# Reshaping an antibody against a Leptospira helix-turn-helix protein

The surface this antibody covers is mostly helical, with small and hydrophobic side chains set among polar and charged ones, and a few loop residues alongside. It belongs to a DNA-binding helix-turn-helix protein from Leptospira.

Target sequence: MTHIHQVDISIPGESGKWKENMAIKKETIDRAIERRQHCLDTSESDRLLLIDYIREFVDSKRGNQRLLTNASGVPESRISNLIRGTGRPPGIESIVALAKIIQNLHKE

Starting antibody Fv: VH: QVQLKESGPGLVAPSQSLSITCTVSGFSLTDYNVHWVRQPPGKGLEWLGVIFLIGNTSYNSALMSRLSINRDNSKSQVFLKLNSLQTDDTAIYYCARVEFKPRPIILYWGQGTLVTVSA VL: DIQMTQSPASLSASVGETVTITCRASENIDDWLAWYQHKQGKSPQLLVYNADSLAEGVPSRFSGSGSGTQFSLKINSLQPEDFGSYYCQHGYNFPYTFGGGTKLEIK

Computed backbone of the complex, before any changes:
């Protein structure tokens, strides 16, 4: 992605001149929009995928929910609500943390 | 290579606050928990608390009114703060990383730092 | 909180003897127990995890046993380097409480 011209904002009172020092680069804005739009488009599918991943781990062996609580500090009841889809929506940071913990356990 | 190293004040007066820095290397604080343990002279090991990968904490109930654990992920540092010091807070303080195999174990310990609380 | 009662508090034994240290949990902790060796001036070292699994590099003369509330660490054919303090610790829930420790002295 190559650089394009900076966008300048003209201030009245100086004909034909631009204040070059106050420009925000279009490329920087474009990249920020692209990253945020990608997050919006994948948000629900990634969340559901990660919840399924966590549910599979919890269901695979007795005591795995306690392991997740110990490793994350997320209470067992909160993990139960997460994988059952009950109660308040969980934070994405918690879902990501739980998934990371499971991946680390599988690297063993 | 996983390493943890404590840096503390050595000597602190009663009623003041203790601050210890644990500097970690070989892992990210966003991926692993860091625990604190202390040992008073001539006594046993005492678990103090943990900061989890998402930044929440859990503390030893006997100390939770005076204890806080914080971190700076970008500097790979974890901070222990203990307020209202008493002479029986004199101890070697360790930071540590817990592993799960699958039950929790403390596999990586810092070298420890002695803190003496004395007038 | 789960209390860990460790016994004996101190123990003297000769090289070549077999010693056993016990640890009792106030509540069921299944197999969520570890044993550590702590020599003066050093950081603690893991000996046993999951109640009965030997940590890497630990001599086979060490063994752990138990589940639920009763646990033991056994040292066969005691060696001079085995003196120091020993601690059990549970990881079932928070706080991760240690036993009171056993100081092992070689006669």
């Amino acid at each position: 992605m190559t650089h394009i011209h900076q966008v300048d904002i003209s201030i009245p009172g100086e004909s034909g001149k631009w204040k070059e020092n106050m420009a925000i680069k279009k490329e920087t804005i474009d990249r920020a929009i692209e990253r945020r739009q990608h997050c919006l488009d994948t948000s629900e599918s990634d969340r559901l995928l990660l919840i399924d991943y966590i549910r599979e781990f919890v269901d695979s062996k007795r005591g795995n929910q306690r392991l997740l609580t110990n490793a994350s500090g997320v209470p067992e009841s909160r993990i139960s609500n997460l994988i059952r889809g009950t109660g308040r929506p969980p934070g994405i940071e918690s879902i990501v943390a739980l998934a990371k913990i499971i991946q680390n356990l599988h690297k063993e | 290579q996983v390493q943890l190293k404590e840096s503390g004040p050595g000597l602190v007066a009663p009623s003041q606050s203790l601050s210890i820095t644990c500097t970690v290397s070989g892992f990210s604080l966003t991926d692993y928990n860091v625990h604190w343990v202390r040992q008073p002279p001539g006594k046993g090991l005492e678990w103090l608390g943990v900061i989890f990968l998402i930044g929440n904490t859990s503390y030893n109930s006997a100390l939770m009114s005076r204890l806080s654990i914080n971190r700076d992920n970008s500097k790979s540092q974890v901070f222990l703060k203990l307020n209202s010091l008493q002479t029986d807070d004199t101890a070697i303080y360790y930071c540590a990383r817990v592993e799960f195999k699958p039950r929790p174990i403390i596999l990586y310990w810092g070298q420890g730092t002695l803190v003496t609380v004395s007038a | 909180d789960i209390q860990m009662t460790q016994s004996p508090a101190s123990l003297s034994a000769s090289v070549g003897e077999t010693v056993t240290i016990t640890c009792r949990a106030s509540e069921n902790i299944d197999d969520w127990l570890a044993w550590y060796q702590h020599k003066q001036g050093k950081s603690p070292q893991l000996l046993v995890y999951n109640a009965d699994s030997l940590a890497e590099g630990v001599p086979s003369r060490f063994s752990g046993s138990g589940s639920g509330t009763q646990f033991s660490l056994k040292i066969n054919s005691l060696q001079p380097e085995d003196f120091g303090s020993y601690y059990c610790q549970h990881g079932y829930n928070f706080p991760y409480t240690f036993g009171g420790g056993t100081k092992l002295e070689i006669k």

Every structure here, and every gain, loss or tie, is a computational estimate rather than a measurement. Numbering is sequential along each chain. Antibody residues are marked heavy or light, and all others are the target's. Each mutant is built on the incumbent, the best design so far, and compared with it.

## 1. Heavy 33 and 52

Problem: Are heavy Asn33→Trp and Phe52→His a predicted gain or loss for binding?

Solution: Seemingly a large loss. In the incumbent, heavy Asn33 in CDR-H1 hydrogen-bonds to the Ala71 backbone, while heavy Phe52 in CDR-H2 lies across Ala71, Ser72 and Gly73. The mutant yields no reliable bound structure, so crowding by tryptophan is only a guess.

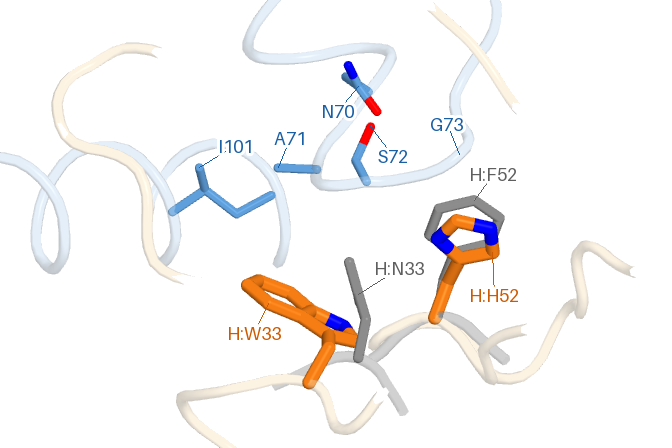
Heavy Asn33→Trp and Phe52→His near Ala71, Ser72 and Gly73, with old side chains gray, new ones orange and target residues blue. In every panel, a dashed line is a polar contact in that particular model; the description keeps to bonds found in a majority of the models.

## 2. Heavy 33 and light 96

Problem: Do heavy Asn33→Gln and light Tyr96→Leu weaken or strengthen the modelled grip?

Solution: They weaken it greatly. The longer glutamine still bonds to the Ala71 backbone and also reaches that of Asn70. In CDR-L3, however, light Tyr96 touched and hydrogen-bonded to Asn70, and leucine makes no lasting contact. Losing that polar partner may matter, though either replacement could be responsible.

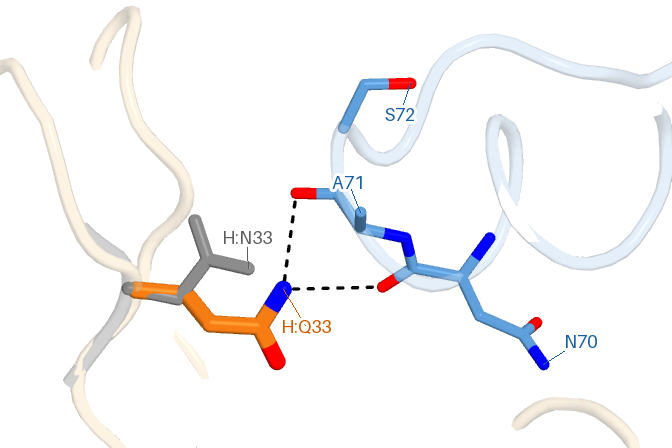
Heavy Asn33→Gln beside Asn70, Ala71 and Ser72.

## 3. Heavy 52 and 99

Problem: Is the mutant with heavy Phe52→Trp and Glu99→Asn expected to bind worse?

Solution: Yes, much worse. Tryptophan covers the same three residues as phenylalanine, and asparagine removes a negative charge in CDR-H3 that sat close to Glu108. But Asn70 loses contact with heavy Phe100 and light Phe94, along with its hydrogen bond from light Tyr96. Perhaps the larger ring disturbs the neighbouring fit.

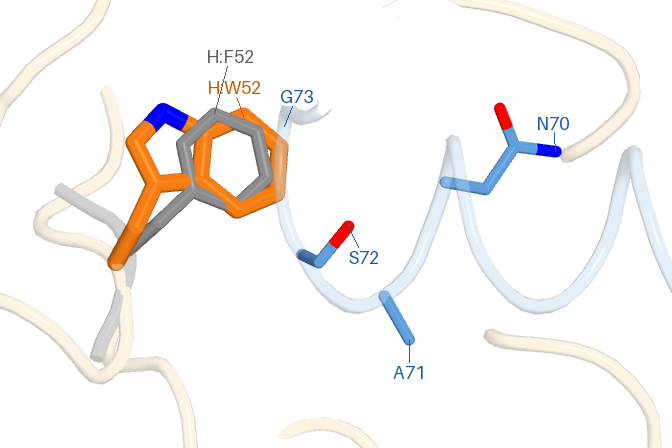
Heavy Phe52→Trp beside Ala71, Ser72 and Gly73.

## 4. Heavy 54 and light 92

Problem: Predicted gain, loss or no change from heavy Ile54→Leu and light Tyr92→Trp?

Solution: Gain. Heavy Ile54 in CDR-H2 only grazes the target, whereas leucine, branching farther from the backbone, settles against Glu93, Ser94 and Ala97. Heavy Asn56 also picks up a bond to the Ser72 backbone. In CDR-L3, tryptophan still rests on Arg66 and keeps the backbone bond to it, but drops the one to Asn70. Snugger packing plausibly helps, and both replacements enter the incumbent.

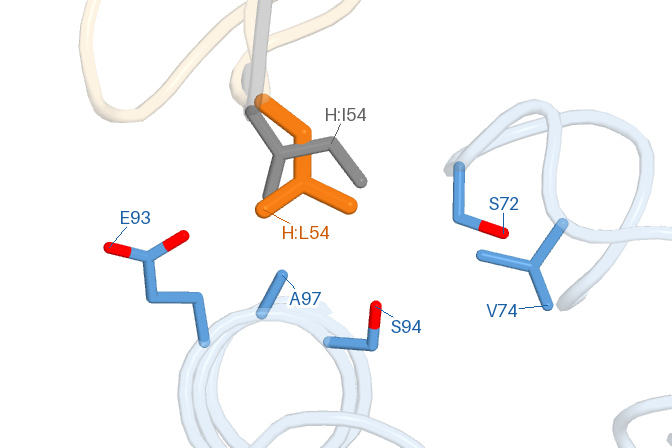
Heavy Ile54→Leu beside Glu93, Ser94 and Ala97.

## 5. Heavy 99 and 100

Problem: Can heavy Glu99→Lys with Phe100→Arg out-bind the incumbent in the prediction?

Solution: No, it falls far short. Lysine might seem a natural partner for Glu108, but it hardly reaches it. Next door in CDR-H3, heavy Phe100 contacts Leu67, Asn70, Ala71 and Leu105. Arginine keeps only Leu105 of these, shifting toward Ile101, Asn104 and Glu108. A charged group probably suits this largely hydrophobic patch less well than a ring.

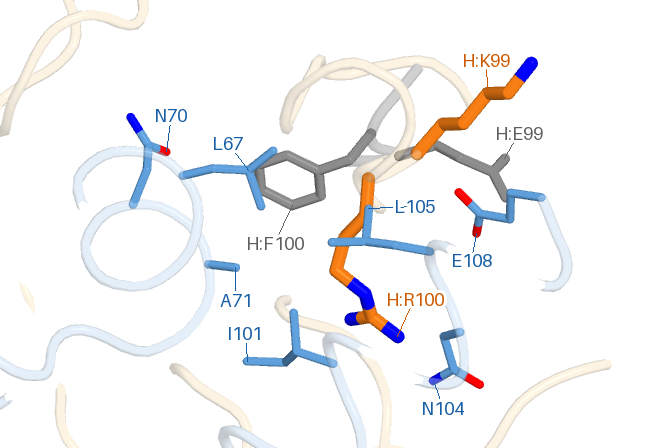
Heavy Glu99→Lys and Phe100→Arg near Ala71, Leu105 and Glu108.

## 6. Heavy 33 and light 32

Problem: Imagine the incumbent with heavy Asn33→Ile and light Trp32→Phe. How would its computed affinity compare?

Solution: Far lower. Isoleucine's side chain cannot hydrogen-bond to the Ala71 backbone, and phenylalanine offers less surface where light Trp32, in CDR-L1, rests on Arg66, Leu67 and Asn70. No trustworthy complex emerges, so these explanations rest on chemistry alone.

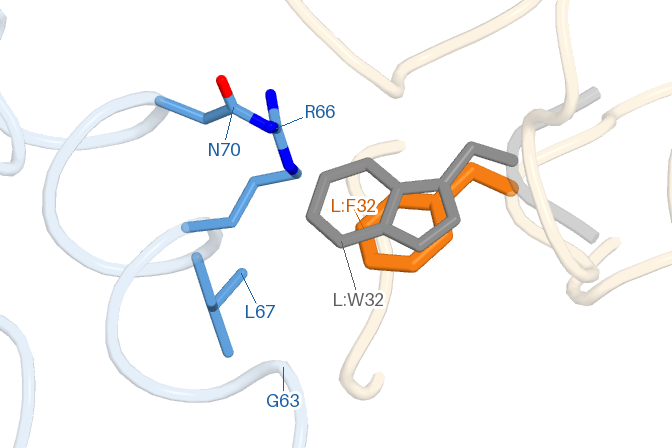
Light Trp32→Phe near Arg66, Leu67 and Asn70.

## 7. Light 93 and 96

Problem: Would you call light Asn93→Glu and Tyr96→Phe a predicted gain or loss?

Solution: Seemingly a heavy loss. The new CDR-L3 glutamate forms a salt bridge with Arg66, which asparagine only brushed, and light Asp30 gains another with Arg62. Phenylalanine still touches Asn70 but lacks the hydroxyl to bond with it, and light Trp32 loses touch with Asn70 too. As in mutant 2, a polar tip at light 96 may be what is missing.

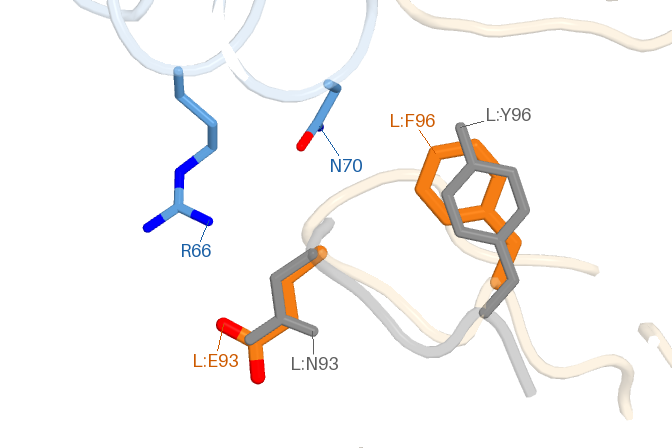
Light Asn93→Glu and Tyr96→Phe beside Arg66 and Asn70.

## 8. Heavy 102 and light 92

Problem: Do heavy Pro102→Val and light Trp92→Gln loosen or tighten the predicted hold?

Solution: They loosen it. In CDR-H3, valine stays at the fringe near Leu67, much as proline does. Glutamine still touches Arg66, with a side-chain hydrogen bond in place of the backbone one. A broad aromatic face may be the better partner for arginine, though the pairing leaves this unproven.

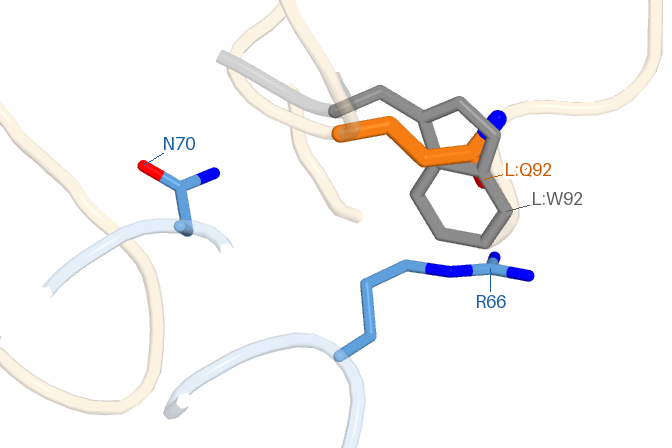
Light Trp92→Gln beside Arg66 and Asn70.

## 9. Heavy 33 and 52

Problem: Will heavy Asn33→Thr with Phe52→Val bind worse in the model?

Solution: Yes, far worse. Threonine touches Ala71 without asparagine's hydrogen bond, and valine no longer reaches Gly73. Heavy Leu53 gains a backbone bond to Ala71, but heavy Thr30 and Asn56 lose their bonds to Lys100 and Ser72. The shorter side chains seem to change how both loops sit.

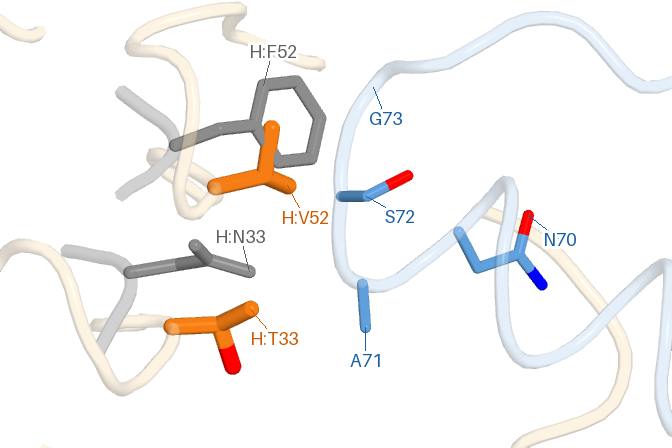
Heavy Asn33→Thr and Phe52→Val beside Ala71, Ser72 and Gly73.

## 10. Light 94 and 96

Problem: Gain, loss or no change in computed binding from light Phe94→Tyr and Tyr96→Arg?

Solution: Gain. Tyrosine keeps phenylalanine's contact with Asn70 and adds a hydrogen bond to its backbone. Arginine gives up the old ring's packing but still bonds to Asn70, which leucine and phenylalanine could not. Light Trp92 also recovers the backbone bond to Asn70. This polar residue appears to reward hydrogen-bond partners, and both CDR-L3 replacements carry forward.

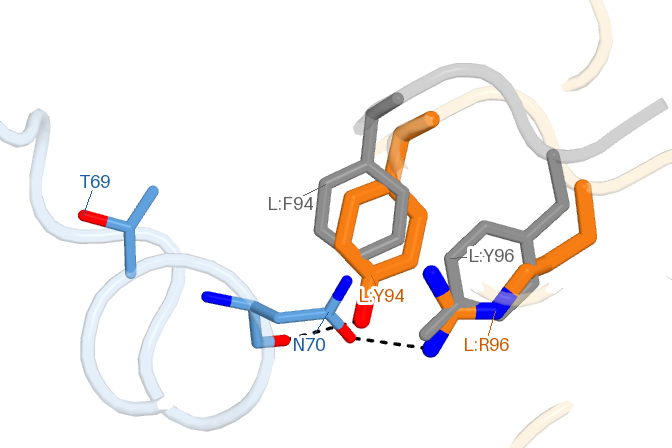
Light Phe94→Tyr and Tyr96→Arg beside Thr69 and Asn70.

## 11. Heavy 52 and 53

Problem: Can heavy Phe52→Tyr with Leu53→Phe beat the incumbent's predicted binding?

Solution: No, it falls well short. Both CDR-H2 positions keep their partners: Ala71 through Gly73 for tyrosine, Ala97 and Ile101 for phenylalanine. Yet heavy Leu54 loses Glu93 and Ser94, and heavy Thr30 loses its bond to Lys100. The extra bulk may lift neighbouring residues off the target.

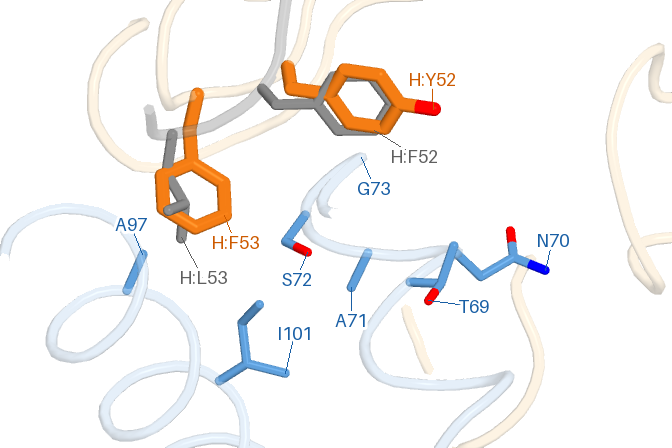
Heavy Phe52→Tyr and Leu53→Phe near Ala71, Gly73, Ala97 and Ile101.

## 12. Heavy 33 and 54

Problem: Picture a version differing only by heavy Asn33→Glu and Leu54→Tyr. How does its expected affinity compare?

Solution: Much lower. Tyrosine retains leucine's contacts and adds Val74. Glutamate, though, loses the Ala71 bond and scarcely meets the target. A carboxylate cannot donate a hydrogen bond to a backbone carbonyl as an amide can, which may contribute, although tyrosine's bulk cannot be cleared of blame.

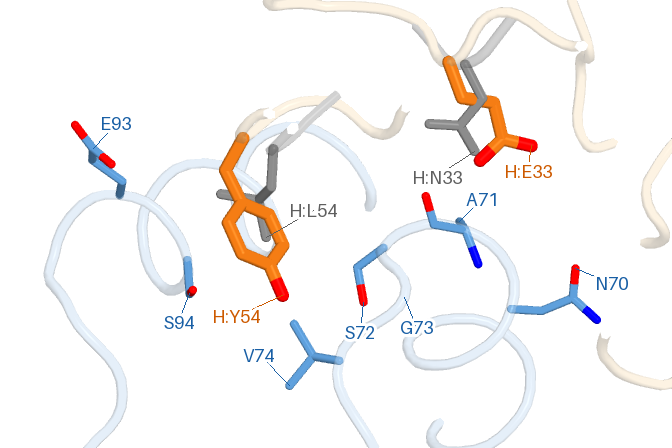
Heavy Asn33→Glu and Leu54→Tyr near Ala71, Val74, Glu93 and Ser94.

## 13. Heavy 100 and 101

Problem: Are heavy Phe100→Tyr and Lys101→Ser a gain or a loss for modelled binding?

Solution: Seemingly neither; a wash. Tyrosine holds on to Asn70 and Ala71 but releases Leu67 and Leu105. Serine forfeits lysine's salt bridge to Glu108, instead touching Leu105 and bonding to its backbone. Both new CDR-H3 residues bond to Glu108 through their own backbones. The trades may cancel, and the incumbent stays.

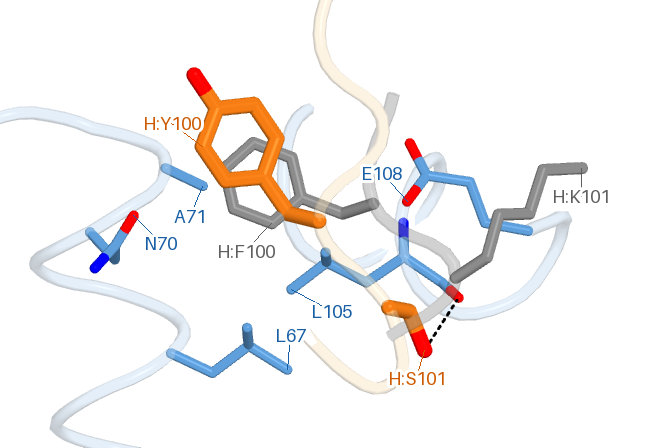
Heavy Phe100→Tyr and Lys101→Ser near Ala71, Leu105 and Glu108.

## 14. Heavy 102 and 106

Problem: Do heavy Pro102→Leu and Ile106→Ala weaken or strengthen the computed grip?

Solution: They strengthen it. Direct contacts do not explain this: proline only skims Leu67 and Leu105, and isoleucine and both new residues make no persistent contact. Elsewhere, heavy Tyr32 gains a hydrogen bond to Glu108 and heavy Glu99 moves against it, while heavy Phe100 and light Trp32 leave Asn70. Removing a rigid proline and a bulky isoleucine may let CDR-H3 resettle. Both replacements join the incumbent.

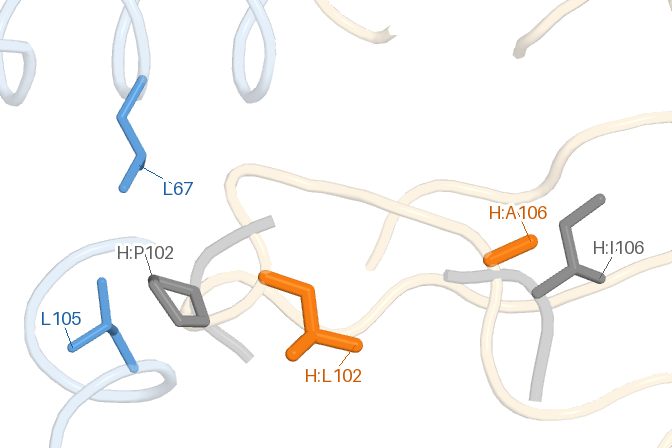
Heavy Pro102→Leu and Ile106→Ala, shown with Leu67 and Leu105.

## 15. Heavy 52 and 101

Problem: Is the mutant carrying heavy Phe52→Tyr and Lys101→Gln predicted to bind worse?

Solution: Yes, worse. Tyrosine again covers the same residues as phenylalanine. Glutamine keeps Leu105 but loses lysine's packing and backbone bond at Glu108, and heavy Tyr32 switches its bond from Glu108 to Asn104. Serine at heavy 101 made that backbone bond and tied, so the bond may matter more than the charge. The added hydroxyl at heavy 52 could also be costly.

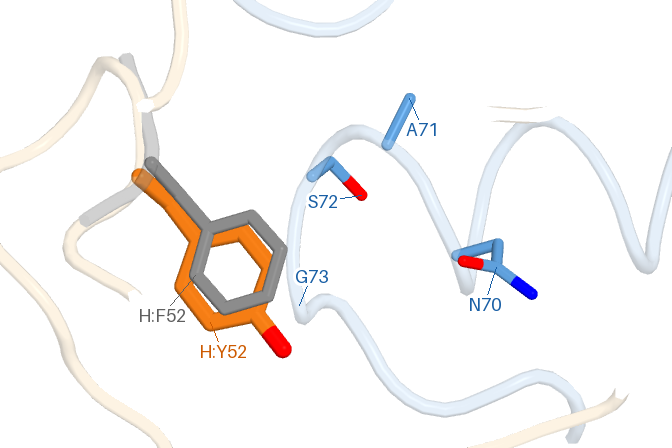
Heavy Phe52→Tyr beside Ala71, Ser72 and Gly73.

## 16. Heavy 54 and 100

Problem: Expected gain, loss or no change from heavy Leu54→Met and Phe100→Ser?

Solution: A large loss. Flexible methionine keeps Ser94 and Ala97 but lets go of Glu93. Heavy Phe100 now nestles among Ala71, Ile101, Asn104 and Leu105, and serine loses all that packing, retaining only the backbone bond to Glu108. An unfilled hydrophobic patch is the likelier cause.

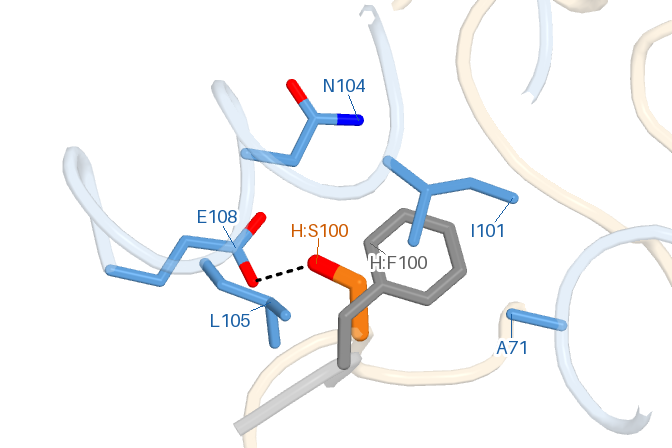
Heavy Phe100→Ser near Ala71, Ile101, Asn104, Leu105 and Glu108.

## What this target wants

Mutant 14 is the best design overall, with a confidently modelled interface and far better predicted binding than the start. It carries heavy Ile54→Leu, Pro102→Leu and Ile106→Ala, plus light Tyr92→Trp, Phe94→Tyr and Tyr96→Arg.

Final sequence: VH: QVQLKESGPGLVAPSQSLSITCTVSGFSLTDYNVHWVRQPPGKGLEWLGVIFLLGNTSYNSALMSRLSINRDNSKSQVFLKLNSLQTDDTAIYYCARVEFKLRPIALYWGQGTLVTVSA VL: DIQMTQSPASLSASVGETVTITCRASENIDDWLAWYQHKQGKSPQLLVYNADSLAEGVPSRFSGSGSGTQFSLKINSLQPEDFGSYYCQHGWNYPRTFGGGTKLEIK

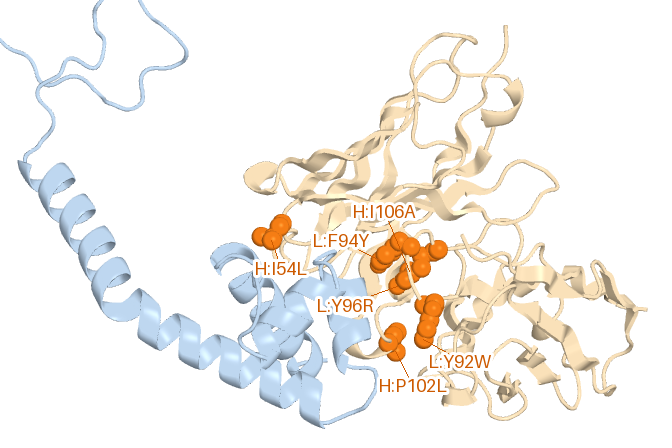
The whole final complex, with the target pale blue, the antibody pale orange and side chains that differ from the start as orange spheres.

Because replacements came in pairs, each preference is an inference. On the heavy chain, the predictions favor the short amide of Asn33 against the Ala71 backbone, and Phe52 across Ala71 to Gly73. Every mutant altering either fares worse. They also favor leucines at heavy 53 and 54 around Ala97, an aromatic ring at heavy 100 near Ala71 and Leu105, and a CDR-H3 whose backbone can bond to Glu108.

On the light chain, they favor tryptophans at 32 and 92 against Arg66, and hydrogen-bonding side chains at 94 and 96 near Asn70, although light Arg96 is no longer among the final model's direct contacts.

They argue against extra bulk in CDR-H2, a small or charged residue at heavy 100, and a purely hydrophobic one at light 96. Nor do they favor chasing charge alone: adding a salt bridge to Arg66 and removing the like charge beside Glu108 both come with large predicted losses.